# Mutational analysis of a minibinder against GFA

The target is the bacterial glutathione-dependent formaldehyde-activating enzyme, GFA.

Target sequence: MKHTGGCLCGAIRFEVTGPFEGFFLCHCSRCRKDTGSSNAANLFSRASELRWLSGESQVTVYNLPETRHVRSFCAVCGSALPSLQTNGTLLVPAGSLDTDVPLRPQGHIFMDSRANWDEKLETLPKFGSFPA

Starting binder sequence: SEIERLKRELNAAKIFFKIFYGQYVADPNSKVSKAEKEENEREAAKMKKRIEELERELKKLEQ

Co-folded model of the target and the binder:
């Protein structure tokens, strides 16, 4: 099974071949700082292979010193990109994929670290397009 | 149902544990701090305990 994706600016394209075993929404403080958002929505696989189709030289990897936290991103636009974790697991930001994801998230993790504004988001008004 | 909810939680916990705390090989070049390693070990133990609790609870309900 193949999935394709890339960064916002289009400089980087990639392909992931194989299955995803995990899909989690992480609310820890590092993931919030990393994404600038309430959580990081990441797919995980130990059996998939990552191939850069174009723009590999623009991929930047940052390892937060003395931790296991790794961020992979486009040097041009900053978009999050797949990374190989230190334990051999491939992490794929779910939003970086262009193809449909065959998994639903299995859960929220590190909810005790969530942002104060992350409470009850599902109860907010929902608009199908930009509100008038 | 409660059984279905607990099964989903158990499955998610097992997947999470495998991904984040499963295979670990000491890396002599690792820059991970001692404090970070100890925190990871504590979190792994908590998750393993939670998995065992869920397994026991499901066993009681499925009798």
């Amino acid at each position: 099974m193949k999935h394709t994706g890339g960064c916002l600016c289009g400089a980087i394209r990639f392909e992931v071949t194989g299955p995803f075993e995990g899909f989690f929404l992480c609310h820890c403080s590092r993931c919030r700082k990393d994404t600038g958002s309430s959580n990081a929505a990441n797919l995980f696989s130990r059996a998939s292979e990552l191939r850069w189709l174009s723009g590999e030289s623009q991929v930047t990897v940052y390892n937060l010193p003395e931790t296991r936290h790794v961020r992979s991103f486009c040097a041009v636009c900053g978009s999050a990109l797949p990374s190989l974790q230190t334990n051999g697991t491939l992490l794929v930001p779910a939003g970086s994929l262009d193809t449909d994801v065959p998994l639903r998230p299995q859960g929220h993790i590190f909810m005790d670290s969530r942002a104060n504004w992350d409470e009850k988001l599902e109860t907010l008004p929902k608009f199908g397009s930009f509100p008038a | 149902s409660e059984i279905e909810r607990l099964k989903r939680e158990l499955n998610a916990a097992k997947i999470f544990f495998k991904i984040f705390y499963g295979q670990y090989v000491a890396d002599p070049n690792s820059k991970v701090s001692k404090a970070e390693k100890e925190e990871n070990e504590r979190e792994a133990a908590k998750m393993k305990k939670r998995i065992e609790e869920l397994e026991r609870e499901l066993k009681k309900l499925e009798q």

Every structure and effect reported here comes from a computational prediction of the interface, not from measurement.

## Variant 1

The starting binder, the first incumbent, receives p.Lys14Arg, p.Ile15Thr, p.Ser33Ala and p.Glu43Asp. Ile15, in helix 1, rests on target Phe24, and loop residue Ser33 pairs backbones with target Glu66. The other two lack stable contacts.

Given these mutations, predicted binding rises, and the variant becomes the incumbent. Thr15 still meets target Phe24 and adds packing and a hydrogen bond with target Gln106, while Ala33 preserves the backbone pairing. Threonine's methyl and hydroxyl groups plausibly suit this partly polar patch.

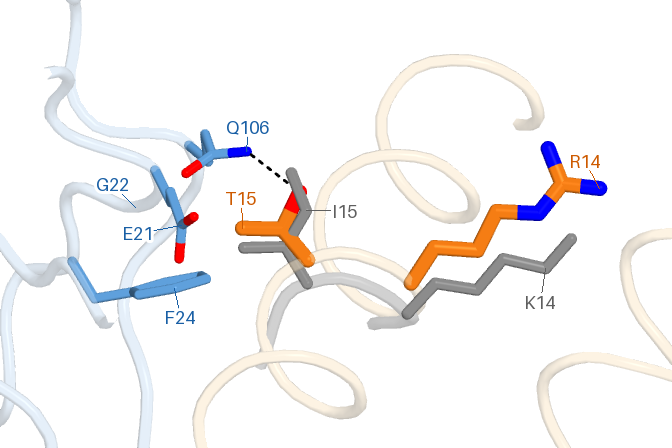
Mutations p.Ile15Thr and p.Lys14Arg near target Phe24 and Gln106, with old side chains gray, new ones orange and target residues blue. Throughout, dashed lines are the polar contacts of just the one model drawn; the text follows the consensus of the predictions, so the two can differ.

## Variant 2

This variant combines p.Gln23Val, p.Val25Thr, p.Ala26Ile and p.Glu36Lys. Glu36, in helix 2, forms a salt bridge with target Arg30 and contacts target Thr67 and Arg68. Gln23 grazes target Arg46.

Against the incumbent, the prediction is worse. Val23 and Lys36 disengage, Thr25 and Ile26 only brush the target, and binder Ala33 leaves target Glu66. Charge reversal beside an arginine is a likely contributor.

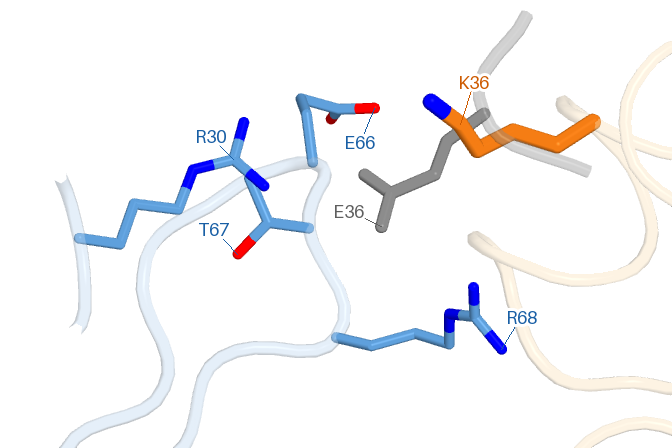
Mutation p.Glu36Lys with target Arg30, Glu66, Thr67 and Arg68.

## Variant 3

Helix 1 takes p.Ala12Tyr, p.Lys18Arg and p.Gly22Ile. Ala12 lies against target Gln106, Lys18 has a backbone hydrogen bond with target Arg46, and Gly22 has no partner.

The modelled grip is far looser than before. No reliable complex emerges, so crowding by the bulky Tyr12 is only a conjecture.

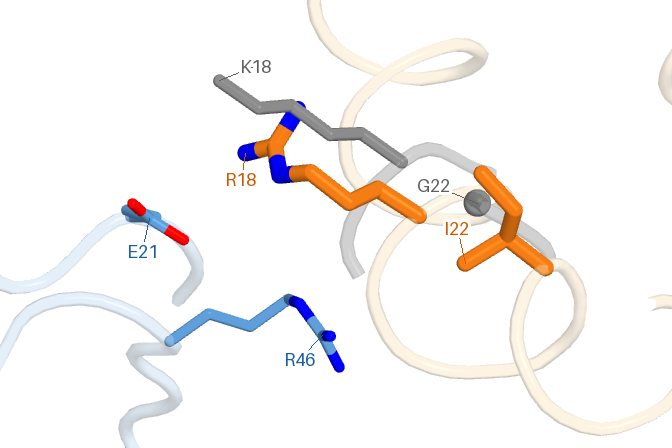
Mutations p.Lys18Arg and p.Gly22Ile with target Glu21 and Arg46.

## Variant 4

The mutations are p.Phe20Tyr, p.Ser30Asn and p.Ala33Ser. Phe20, in helix 1, contacts target Phe44; in the loop, Ser30 is free and Ala33 holds target Glu66.

Relative to the incumbent, which is retained, the predicted association is essentially unaltered. Tyr20 skims target Arg68, Asn30 stays free, and Ser33 hydrogen-bonds to the target Glu66 backbone. These conservative changes appear tolerated together.

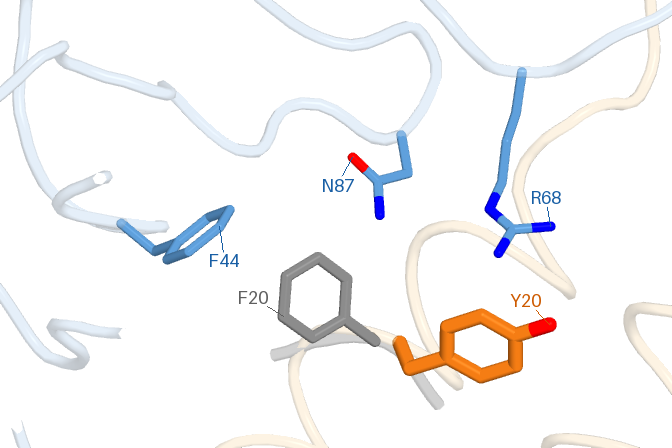
Mutation p.Phe20Tyr with target Phe44, Arg68 and Asn87.

## Variant 5

Here p.Ala12Gln accompanies p.Ile19Asn and p.Asn40Ala. Ala12 meets target Gln106, Ile19 packs from helix 1 against target Glu21 and Phe44, and Asn40, in helix 2, just reaches target Arg68.

Predicted binding drops sharply, leaving no dependable placement of the binder. Substituting a polar amide for isoleucine beside an aromatic ring may remove a hydrophobic anchor.

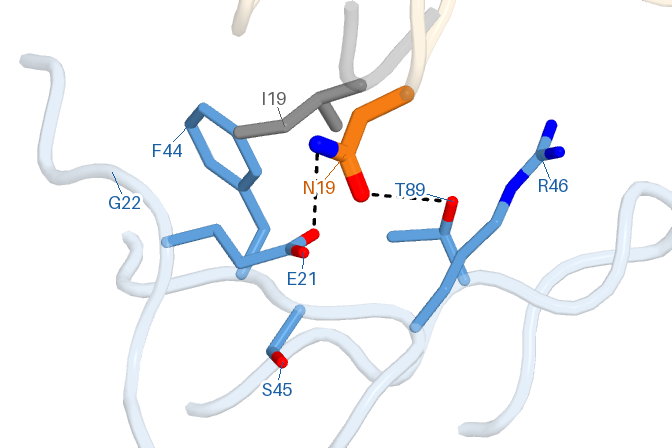
Mutation p.Ile19Asn with target Glu21, Phe44 and Arg46.

## Variant 6

The binder receives p.Ala12Tyr, p.Ile19Tyr and p.Ala26Leu. Ala12 adjoins target Gln106, Ile19 lies on target Glu21 and Phe44, and Ala26 makes no lasting contact.

The computed comparison with the incumbent comes out far worse. The bound arrangement is too uncertain to interpret, although tyrosine may be too large for either packed position.

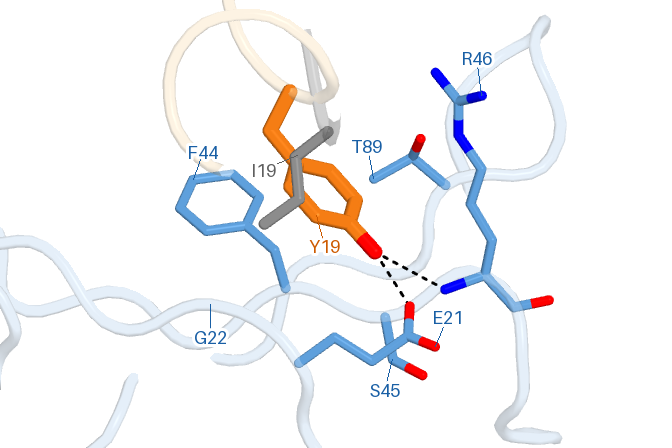
Mutation p.Ile19Tyr with target Glu21, Phe44 and Thr89.

## Variant 7

This variant carries p.Phe16Leu, p.Val25Met, p.Ala33Ile and p.Asn40Lys. Phe16, in helix 1, sits on target Phe24 and Ile109. Ala33 pairs with target Glu66, Asn40 grazes target Arg68, and Val25 is free.

Its predicted grip is much looser, and no trustworthy geometry results. Reduced aromatic packing, a crowded loop and a positive charge near target Arg68 are all possible causes.

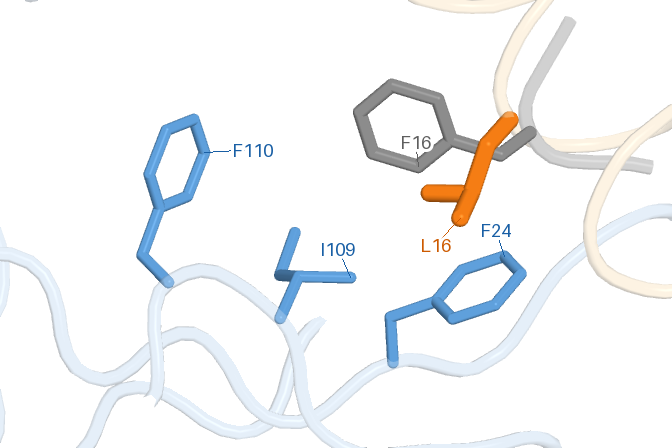
Mutation p.Phe16Leu with target Phe24, Ile109 and Phe110.

## Variant 8

The mutations p.Gly22Glu, p.Ser30Pro and p.Glu38Ala fall in helix 1, the loop and helix 2, respectively. None of the original residues consistently touches the target.

Relative to the incumbent, they strengthen the predicted association and are carried forward. Glu22 forms a salt bridge with target Arg46 and a backbone hydrogen bond with target Asn87. The binder shifts: its Phe16 reaches target Phe110 and its Gln23 bonds to target Arg68 and Gln85, while its Phe20 leaves target Phe44. The new charge pair is the most evident explanation, although Pro30 and Ala38 might help indirectly by stabilizing the fold.

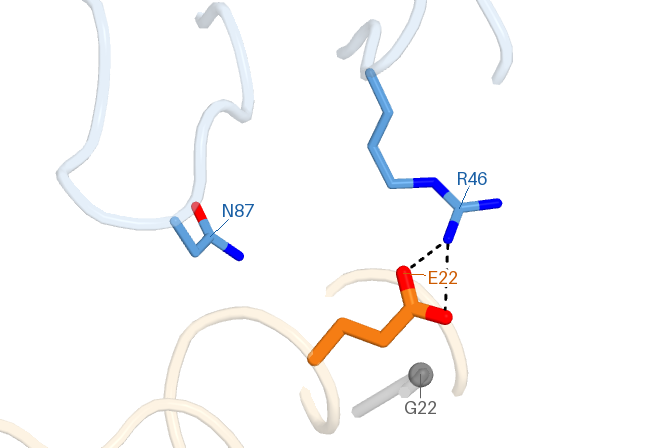
Mutation p.Gly22Glu with target Arg46 and Asn87.

## Variant 9

Here p.Glu22Gln joins p.Lys31Tyr and p.Met47Leu. Glu22 engages target Arg46 and Asn87; loop residue Lys31 brushes target Glu66, and Met47, in helix 2, brushes target Phe110.

Given these mutations, expected binding drops. Gln22 and Leu47 have no stable partners, Tyr31 remains peripheral, and binder Asp27 loses a salt bridge with target Arg68. Because glutamine resembles glutamate in size, the missing charge is a reasonable suspect.

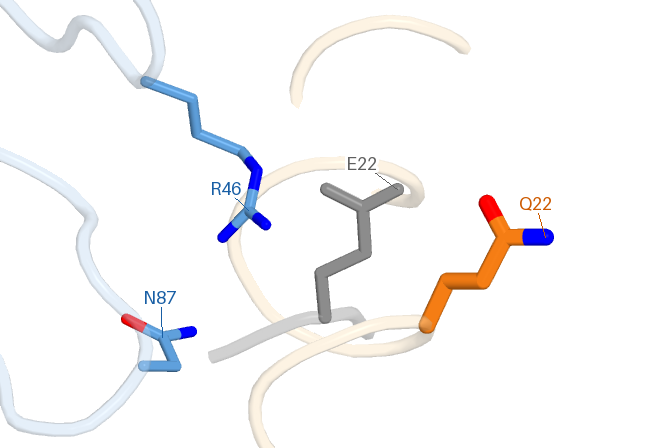
Mutation p.Glu22Gln with target Arg46 and Asn87.

## Variant 10

The binder takes p.Glu22Ile, p.Gln23Arg and p.Ala33Leu. Glu22 pairs with target Arg46, Gln23 with target Arg68 and Gln85, and Ala33 with target Glu66.

With the incumbent as reference, the prediction is worse. Ile22 and Leu33 lose their partners, while Arg23 reaches target Asn87 but lies near target Arg46. An electrostatic attraction has probably given way to repulsion.

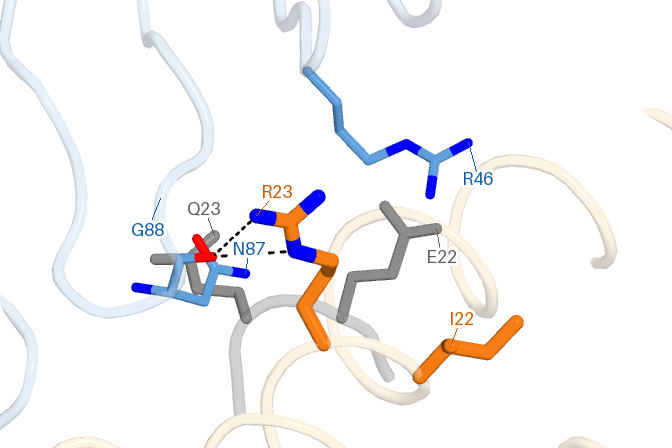
Mutations p.Gln23Arg and p.Glu22Ile with target Arg46 and Asn87, the old binder superimposed on the new pose.

## Variant 11

This variant combines p.Gln23Met, p.Lys31Ser and p.Lys49Ala. Gln23, late in helix 1, hydrogen-bonds with target Gln85 and Arg68. Lys31 skims target Glu66, and Lys49, in helix 2, is free.

Its modelled grip is tighter than before, making it the incumbent. Met23 keeps the backbone bond with target Arg68 and packs among target Phe44, Gln85, Asn87 and Thr89. Ser31 and Ala49 add no contacts, so the likeliest explanation is that flexible, nonpolar methionine fills this site more fully.

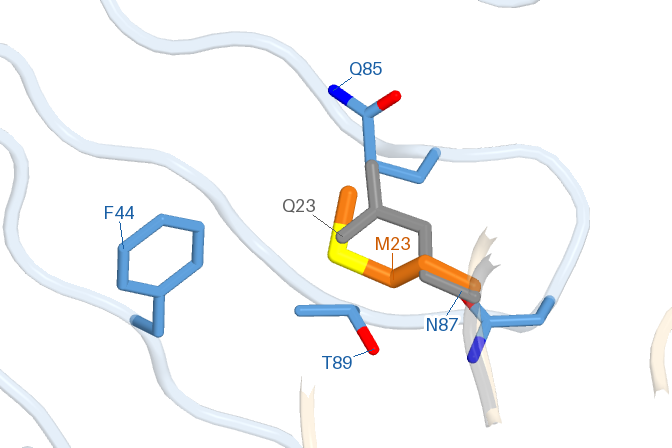
Mutation p.Gln23Met with target Phe44, Gln85, Asn87 and Thr89.

## Variant 12

The mutations are p.Phe16Leu, p.Asp27Lys, p.Glu36Pro and p.Asp43Glu. Phe16 covers target Phe24, Ile109 and Phe110, the last also grazed by Asp43. Loop residue Asp27 forms a salt bridge with target Arg68, as Glu36 does with target Arg30.

Relative to the incumbent, the predicted association weakens greatly. The binder shifts, both salt bridges vanish, and Leu16 misses target Phe110. Lost charge pairing probably compounds reduced packing, and proline may distort helix 2.

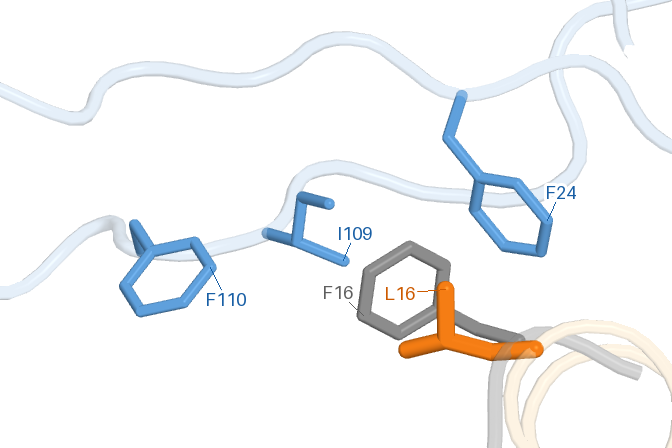
Mutation p.Phe16Leu beside target Phe24, Ile109 and Phe110.

## Variant 13

Here p.Met23Asn accompanies p.Ala33Arg and p.Glu36Tyr. Met23 occupies the site beside target Phe44, Ala33 holds target Glu66, and Glu36 pairs with target Arg30.

Computed binding drops steeply. Asn23 merely brushes target Arg46, Arg33 disengages, and Tyr36 rests on target Thr67 and Arg68 without a salt bridge. Binder Glu22 also loses its bonds, suggesting that the disruption spreads beyond the mutated positions.

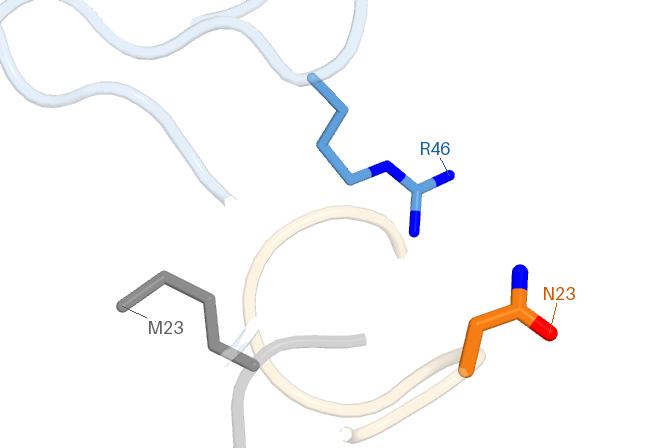
Mutation p.Met23Asn with target Arg46, the old binder superimposed on the new pose.

## Variant 14

The binder receives p.Asp27Gln, p.Asn29Asp, p.Glu36Gln and p.Asp43Ile. Asp27 contacts target Arg68, Thr86 and Asn87, and Glu36 bridges to target Arg30. Asn29 and Asp43 touch the target only marginally.

Compared with the incumbent, the predicted result is worse. Gln27 keeps only the backbone bond with target Arg68, and Gln36 hydrogen-bonds to target Arg30. Asp29 gains a salt bridge with target Arg68 and Ile43 meets target Phe110, but these apparently cannot replace the original charge pairs.

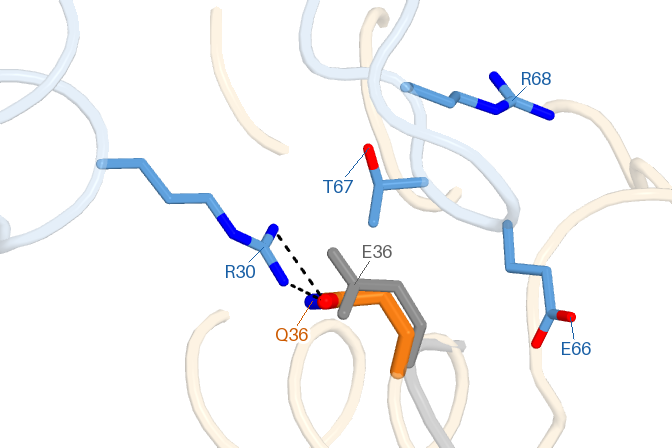
Mutation p.Glu36Gln with target Arg30, Thr67 and Arg68.

## Variant 15

Helix 1 takes p.Ile19Met, p.Glu22Leu and p.Tyr24Ala. The original residues contact target Phe44, Arg46 and Arg68, respectively.

The variant's predicted grip is looser than before. Each replacement keeps that neighbour, and Met19 also reaches target Arg46, but Leu22 offers packing in place of a salt bridge. Nonpolar contact seems a poor substitute for charge here, although the smaller Ala24 may also contribute.

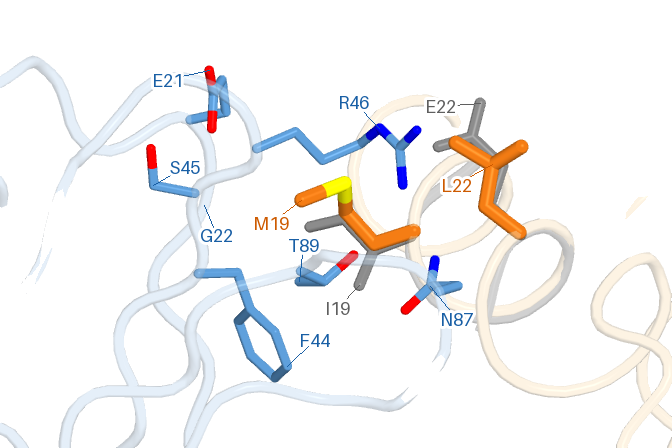
Mutations p.Ile19Met and p.Glu22Leu with target Phe44, Arg46 and Asn87.

## Variant 16

This variant carries p.Phe16Asn, p.Glu22Asp and p.Met47Tyr. Phe16 lies on target Phe24, Ile109 and Phe110, Glu22 pairs with target Arg46, and Met47 skims target Phe110.

Relative to the incumbent, the modelled association weakens severely, with no credible complex to inspect. Asparagine probably suits the hydrophobic patch poorly, and aspartate may be too short despite retaining the charge.

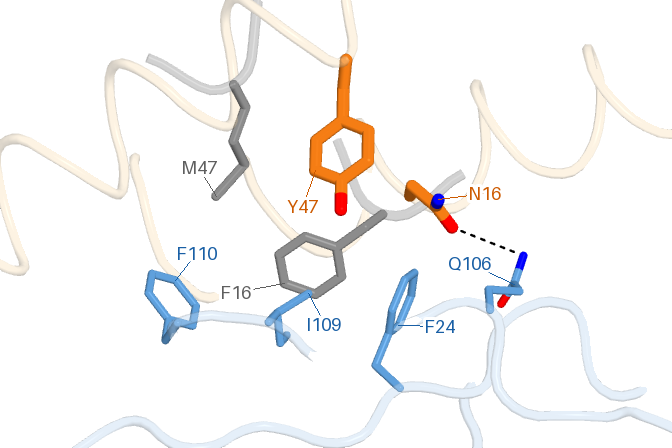
Mutations p.Phe16Asn and p.Met47Tyr with target Phe24, Ile109 and Phe110.

## Variant 17

The mutations are p.Phe16Val, p.Asp27Ser and p.Pro28Tyr. Phe16 occupies the hydrophobic patch, while Asp27 forms a salt bridge with target Arg68, which Pro28 lightly touches.

Given these changes, predicted binding drops. Val16 loses target Phe110, although binder Asp43 and Met47 now pack there. Ser27 hydrogen-bonds to target Arg68, and Tyr28 remains marginal. Both the smaller hydrophobic side chain and the lost charge plausibly matter.

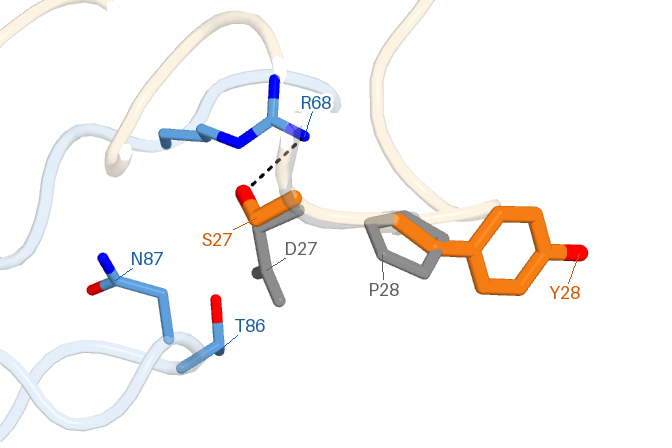
Mutations p.Asp27Ser and p.Pro28Tyr with target Arg68, Thr86 and Asn87.

## Variant 18

Here p.Phe16Tyr joins p.Glu36His and p.Met47Val. Phe16 spans target Phe24, Ile109 and Phe110, Glu36 engages target Arg30 and Thr67, and Met47 grazes target Phe110.

Against the incumbent, the prediction is far worse. Tyr16 and Val47 miss target Phe110, and His36 retains only target Thr67. The binder shifts, separating its Met23 from target Phe44 and Arg68. An ill-fitting hydroxyl and the lost salt bridge could each contribute.

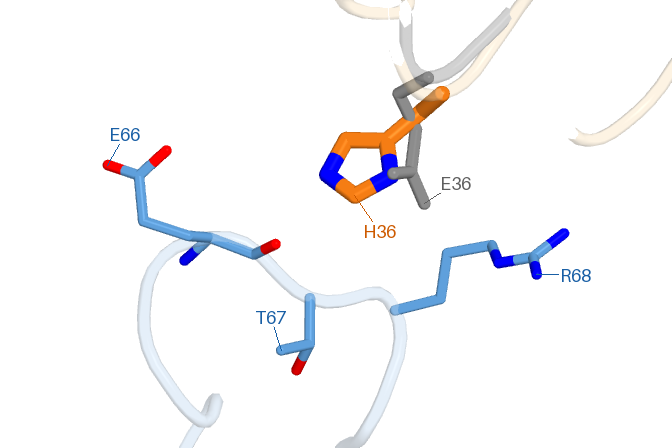
Mutation p.Glu36His with target Glu66, Thr67 and Arg68, the old binder superimposed on the new pose.

## The resulting design and the target's preferences

Variant 11 is the best design overall and is predicted to bind far better than the starting binder. It accumulates the mutations of variants 1, 8 and 11.

Final binder sequence: SEIERLKRELNAARTFFKIFYEMYVADPNPSVAKAEKAENERDAAKMKARIEELERELKKLEQ

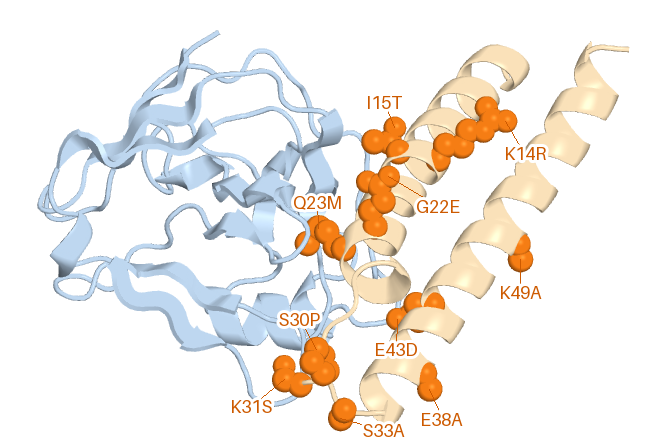
The final complex, with the target pale blue, the binder pale orange and side chains that differ from the start as orange spheres.

Because every variant carries several mutations, preferences at individual positions remain inferences. The predictions favor a hydrophobic face on binder helix 1: Phe16 across target Phe24, Ile109 and Phe110, Ile19 on target Phe44, and Met23 among target Phe44, Gln85, Asn87 and Thr89. Small residues border this face, with binder Ala12 against target Gln106 and binder Thr15 against target Phe24.

They also favor acidic partners for the target's arginines: binder Glu22, Asp27 and Glu36 for target Arg46, Arg68 and Arg30, respectively. Alanine or serine at binder position 33 keeps the loop against target Glu66.

The changes to avoid, on these predictions, are neutralizing or reversing those charges, replacing binder Phe16 or Ile19, putting a short polar or positive side chain at binder position 23, and adding bulk at binder positions 12 or 33.